Scientist: The target is a thiamine-binding protein domain-containing protein from Actinomycetota: MVGTMVLSAPQPKVRELCVLLRFLLKHKAGTMLHVEFTIEPFIEGSPGAHVTVAVAAVERFGLKVEFGPFGSSFSVTKEQLPEVIAELMRAAYGNGATYVSVDVGIE

The starting antibody Fv, with heavy (HC) and light (LC) chains each numbered sequentially, is: VH: QVQLVQSGAEVKKPGASVKVSCKASGYTFLTSYIHWVRQAPGQGLEWMGRIRISNGDTKYAPRLQDRVTMTRDTSTSTVYMELSSLRSEDTAVYYCARWRKTGIDYWGQGTTVTVSS VL: DVVMTQSPLSLPVTLGQPASISCKSSQSLQQGNGDNNLNWFQQRPGQSPRRLIYWGSTRASGVPDRFSGSGSGTDFTLKISRVEAEDVGVYYCMQDFQMPLTFGQGTRLEIK

All structures and binding outcomes here are computed predictions, not measurements.

What does the first candidate, HC Y33H in CDR-H1, do?

Colleague: It gives a large predicted gain and becomes the best design so far. Like the tyrosine, HC His33 hydrogen-bonds to target Glu36 and touches Phe70, but it gives up the bond to Phe70's backbone. HC Arg52 takes that over and adds a salt bridge to target Glu36, while LC Asn33 loses a bond to target Glu66. The smaller ring may give the arginine room to reach the acid.

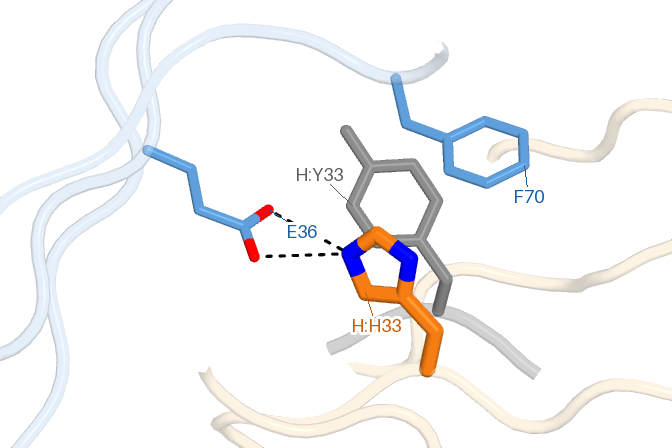
HC Y33H with target Glu36 and Phe70, showing the old side chain in gray, the new in orange and target residues in blue. Only one of the repeated predictions is pictured each time, with dashes for its possible hydrogen bonds; the text follows the consensus of the predictions, so the two can differ.

Scientist: Building on that, what about LC N33I and N37L in CDR-L1?

Colleague: The modelled interface deteriorates sharply. The asparagines hydrogen-bond to the target's backbone at Val65 and Phe67, respectively. Isoleucine finds no lasting contact, and leucine only grazes the loop. Exposed backbone probably needs a polar partner here, though the two effects cannot be separated.

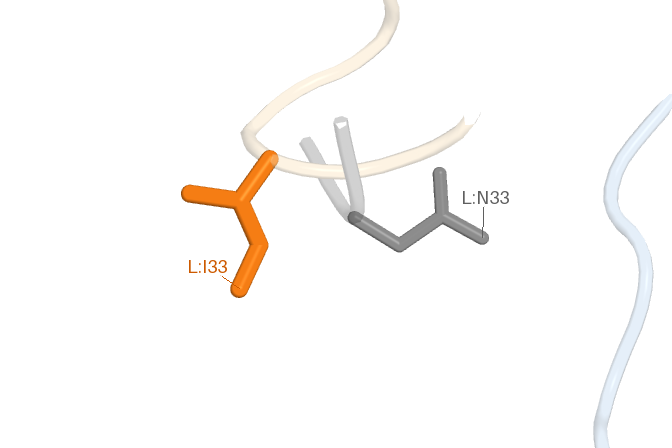
LC N33I, with the old binder overlaid on the new pose and no target residue near enough to draw.

Scientist: And HC K101Y in CDR-H3?

Colleague: That is predicted to weaken binding. Tyrosine still rests against target His34 but cannot replace the lysine's salt bridge to Glu107, and HC His33 loses touch with target Phe70. A positive charge seems to suit this acidic neighborhood.

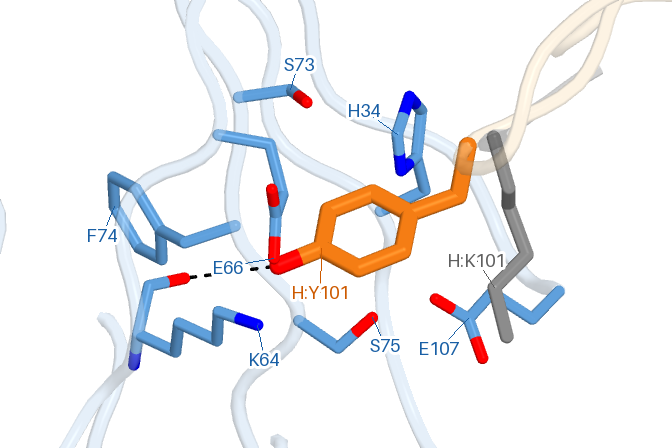
HC K101Y among target residues including His34, Glu66 and Glu107.

Scientist: What happens with HC R100K in CDR-H3 plus LC F97Y in CDR-L3?

Colleague: Predicted binding is essentially unchanged, and neither is kept. HC Arg100 only brushes target Glu107, and lysine has no stable partner. Either ring at LC 97 skims target Gly68 and Pro69, so little contact is at stake.

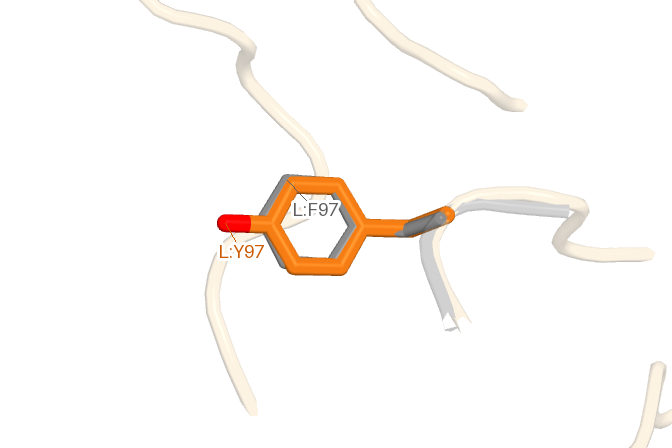
LC F97Y, with no target residue close enough to show.

Scientist: How about HC R50Y in CDR-H2 with LC D35N in CDR-L1?

Colleague: It is a predicted loss. HC Tyr50 lies against target Phe70 as arginine does, but HC Lys59 loses its contact with that ring. LC Asn35 trades a salt bridge to target Lys64 for hydrogen bonds to Lys64 and Glu66. New bonds from HC Arg100 and LC Gln31 apparently do not compensate, and either substitution could be responsible.

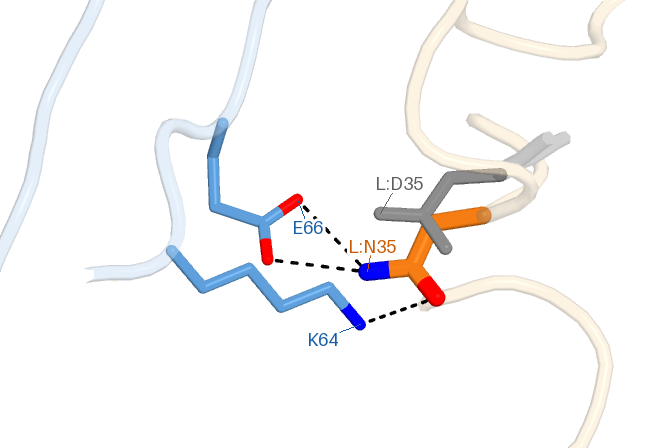
LC D35N beside target Lys64 and Glu66.

Scientist: Suppose LC D35S comes with L101Y in CDR-L3?

Colleague: The pair is predicted to be severely damaging. Beforehand, LC Asp35 pairs with target Lys64 and LC Leu101 sits against target Phe70. Afterwards the binder cannot be placed reliably, so its contacts offer no explanation. Lost charge and crowding around Phe70 are only possibilities.

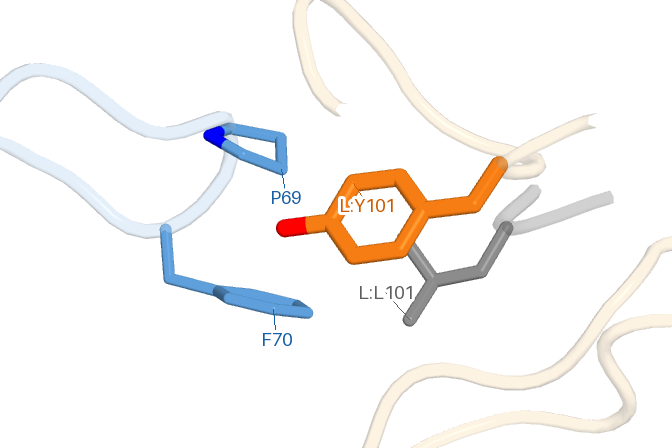
LC L101Y with target Pro69 and Phe70.

Scientist: What does LC F97Y do alone?

Colleague: It is predicted to be tolerated, with no real gain, so phenylalanine stays. Tyrosine keeps the faint contacts with target Gly68 and Pro69 and adds an equally faint one with Gly45. Its hydroxyl finds no hydrogen-bond partner on the target.

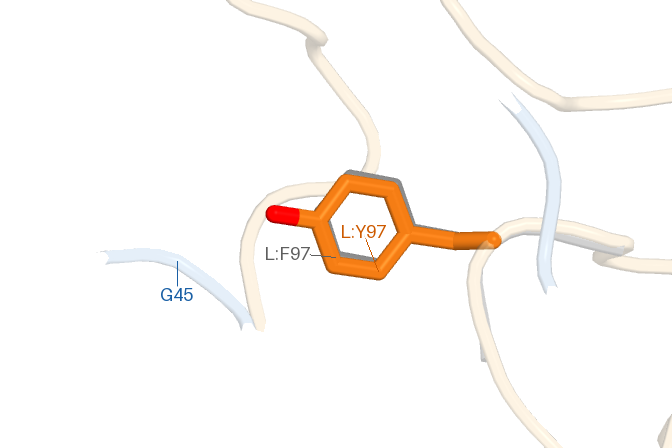
LC F97Y near target Gly45.

Scientist: And HC T31L with H33Y, both in CDR-H1?

Colleague: Together they bring a large predicted loss. HC Leu31 lies along target residues 103 to 105 but lacks threonine's bond to the Ile106 backbone. With tyrosine back, HC 33 loses its bond to target Glu36, and HC Arg52 loses its links to Glu36 and the Phe70 backbone. This largely reverses the first candidate, which points to tyrosine, although leucine may contribute.

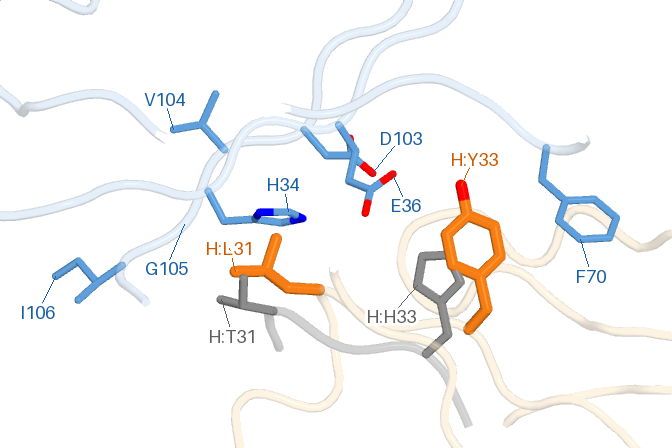
HC T31L and H33Y with target residues including Glu36, Phe70, Gly105 and Ile106.

Scientist: What comes of LC N37Y and L101N?

Colleague: They are predicted to impair binding greatly. LC Tyr37 keeps the backbone bond to target Phe67 and even adds a bond to Glu66. However, LC Asn101 hardly reaches target Phe70, which leucine packs against, and HC His33 and Trp99 also lose that ring. Disrupting its hydrophobic surroundings is a plausible cause.

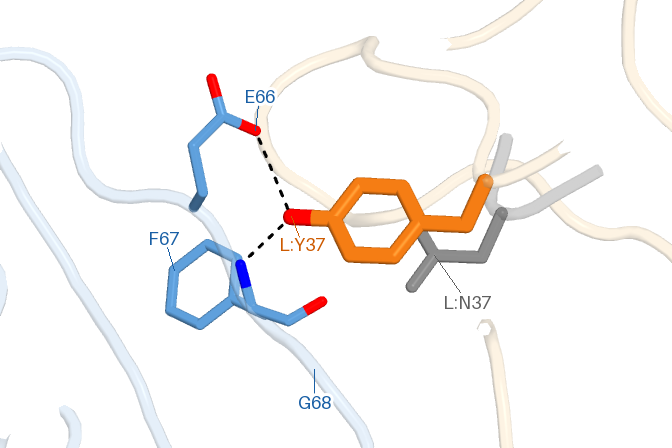
LC N37Y with target Glu66, Phe67 and Gly68.

Scientist: How does HC T31G fare with LC F97L?

Colleague: Predicted binding holds about level, and the pair is not carried forward. Glycine gives up threonine's contacts with target His34, Gly105 and Ile106, while leucine skims Gly68 and Pro69 as phenylalanine does. LC Gln31 and Asn33 gain bonds to target Glu66. Either these offset the loss or the threonine contributes little.

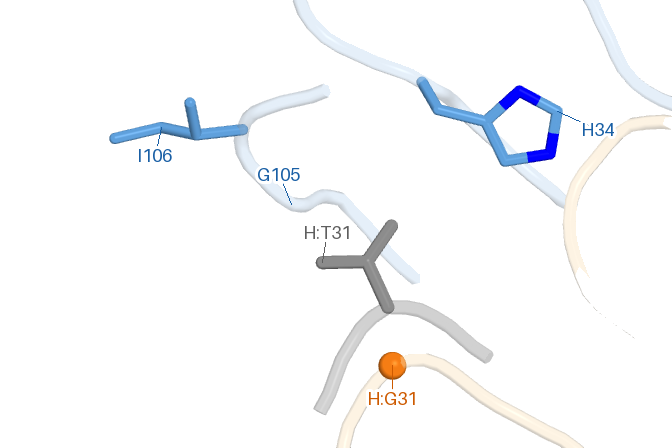
HC T31G with target His34, Gly105 and Ile106.

Scientist: What about HC T31D together with S54G in CDR-H2?

Colleague: The modelled interface deteriorates. HC Asp31 retains only a glancing contact with target Gly105, glycine removes serine's hydrogen bond to target Asp103, and HC Lys101 loses its salt bridge to target Glu107. Since the candidate with glycine at HC 31 is tolerated, the likelier causes are an added negative charge near target acids, the missing serine bond, or both.

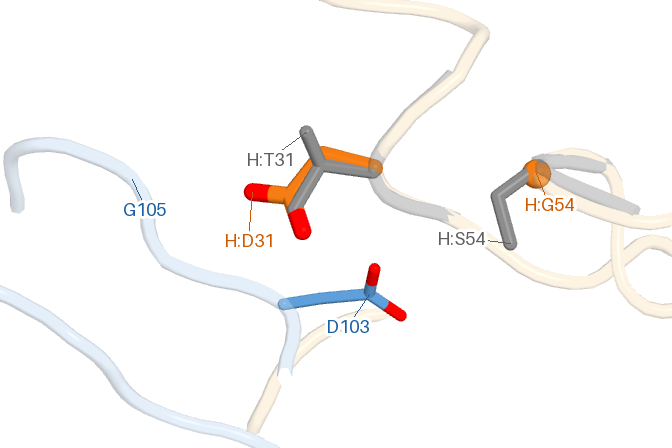
HC T31D and S54G with target Asp103 and Gly105, the old binder overlaid on the new pose.

Scientist: And HC R50I with LC N33G?

Colleague: This candidate is predicted to weaken binding. HC Ile50 keeps contact with target Phe70 and adds Pro69, but LC Gly33 loses asparagine's hold on target Val65 and Phe67. The binder shifts, with HC His35 and Trp99 leaving Phe70 as HC Arg52 and Asp57 settle against it. That rearrangement makes blame hard to assign.

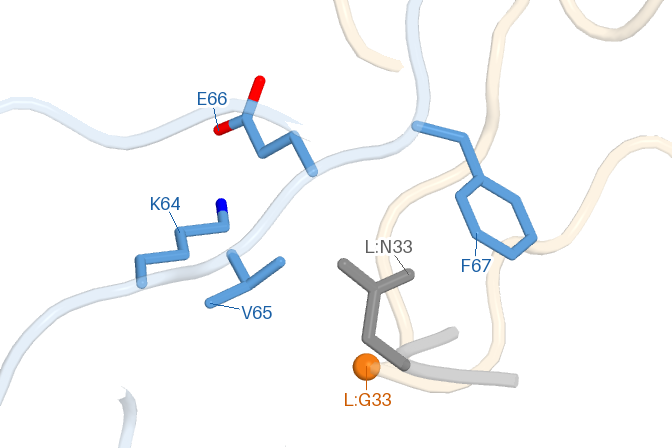
LC N33G beside target Lys64, Val65, Glu66 and Phe67.

Scientist: What does HC R50W do by itself?

Colleague: It is predicted to impair binding. Tryptophan touches target Phe70 as arginine does, but HC Lys59 loses its contact there, just as in the tyrosine candidate. A bulky ring may fit this crowded spot less well than a flexible chain, and the isoleucine candidate gives no sign that hydrophobicity alone helps.

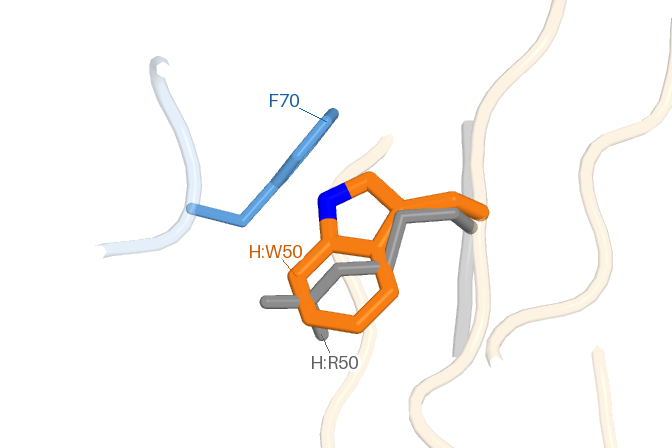
HC R50W beside target Phe70.

Scientist: How about LC G32F in CDR-L1 with M99A in CDR-L3?

Colleague: That is a predicted gain, and both join HC His33 in the best design so far. Where glycine has no lasting contact, LC Phe32 nestles against target Pro47, Phe67 and the helix residues Thr52 and Val55. LC Ala99 still touches target Phe70, as methionine does. Elsewhere, HC Thr28 gains a backbone bond to target Glu107, and HC Lys101 leaves target His34. Covering the largely hydrophobic patch probably explains the gain, but neither substitution is tested alone.

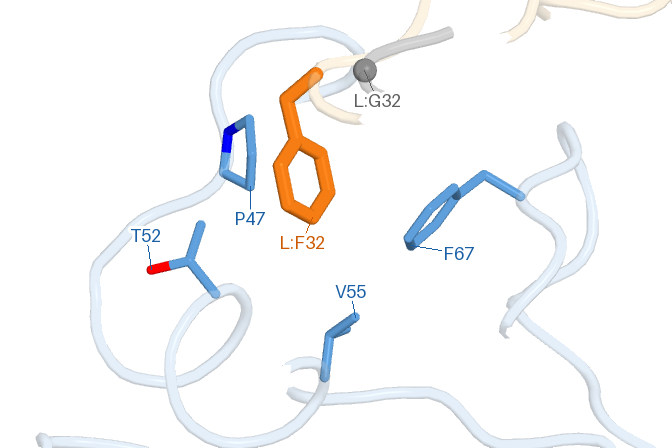
LC G32F with target Pro47, Thr52, Val55 and Phe67.

Scientist: On that background, what does HC R52K in CDR-H2 do?

Colleague: It makes no appreciable difference to predicted binding, so arginine stays. Lysine preserves the salt bridges to target Glu36 and Asp103 while dropping the backbone bond to Phe70. This suggests that the charge matters more than that bond.

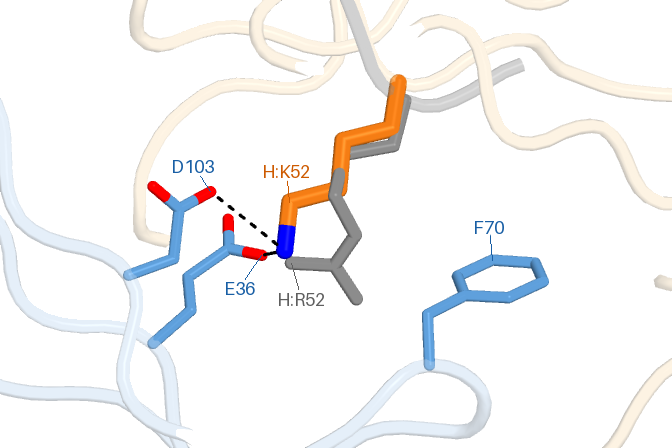
HC R52K with target Glu36, Phe70 and Asp103.

Scientist: And HC T31I with R100F?

Colleague: The pair is predicted to strengthen binding and is kept. HC Ile31 gives up the backbone bond to target Ile106 and lies against His34, Gly105 and Glu107. HC Phe100 also meets target His34 and Glu107, where arginine has no steady partner. HC Lys101 gains a salt bridge to target Glu66 and HC Thr28 moves its bond to target Ile106, although HC His33 and Trp99 lose target Phe70. Joint packing around His34 may be the benefit, but neither substitution can take sole credit.

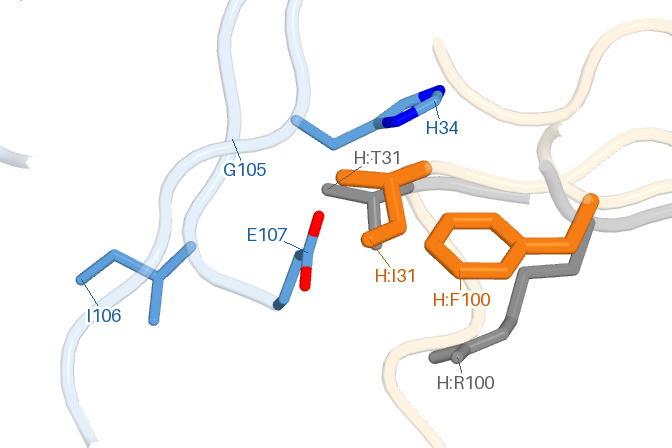
HC T31I and R100F with target His34, Gly105, Ile106 and Glu107.

Scientist: Which design is best overall?

Colleague: The one carrying HC T31I, Y33H and R100F with LC G32F and M99A. It shows a large predicted gain over the start, and its interface is modelled with confidence. Its sequence is: VH: QVQLVQSGAEVKKPGASVKVSCKASGYTFLISHIHWVRQAPGQGLEWMGRIRISNGDTKYAPRLQDRVTMTRDTSTSTVYMELSSLRSEDTAVYYCARWFKTGIDYWGQGTTVTVSS VL: DVVMTQSPLSLPVTLGQPASISCKSSQSLQQFNGDNNLNWFQQRPGQSPRRLIYWGSTRASGVPDRFSGSGSGTDFTLKISRVEAEDVGVYYCMQDFQAPLTFGQGTRLEIK

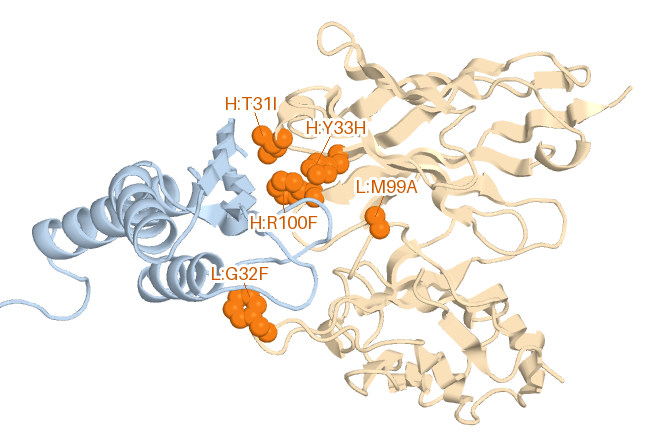
The whole final complex, with the target pale blue, the binder pale orange and side chains that differ from the start as orange spheres.

Scientist: So what does this target want from a binder?

Colleague: The predictions favor a snug enclosure for target Phe70, formed by HC His35, Trp47, Arg50 and Lys59 with LC Ala99 and Leu101. Beside it, they favor histidine at HC 33 and a positive side chain at HC 52 to engage target Glu36 and Asp103, with HC Ser54 also bonding to Asp103. Charges pair up elsewhere too: HC Lys101 with a target glutamate, and LC Asp35 with target Lys64.

The asparagines at LC 33 and 37 appear to suit the target loop around Phe67. Judging from paired substitutions, the predictions also favor an aromatic ring at LC 32 against the target's Pro47 and Val55 patch, and nonpolar side chains at HC 31 and 100 around target His34. LC 97 accepts tyrosine or leucine with little effect.

They argue against tyrosine at HC 33 or 101 and tryptophan at HC 50. Less certainly, because the changes come in pairs, they discourage an acid at HC 31, removing the charge at LC 35, making LC 33 and 37 hydrophobic, and putting a polar or bulkier side chain at LC 101.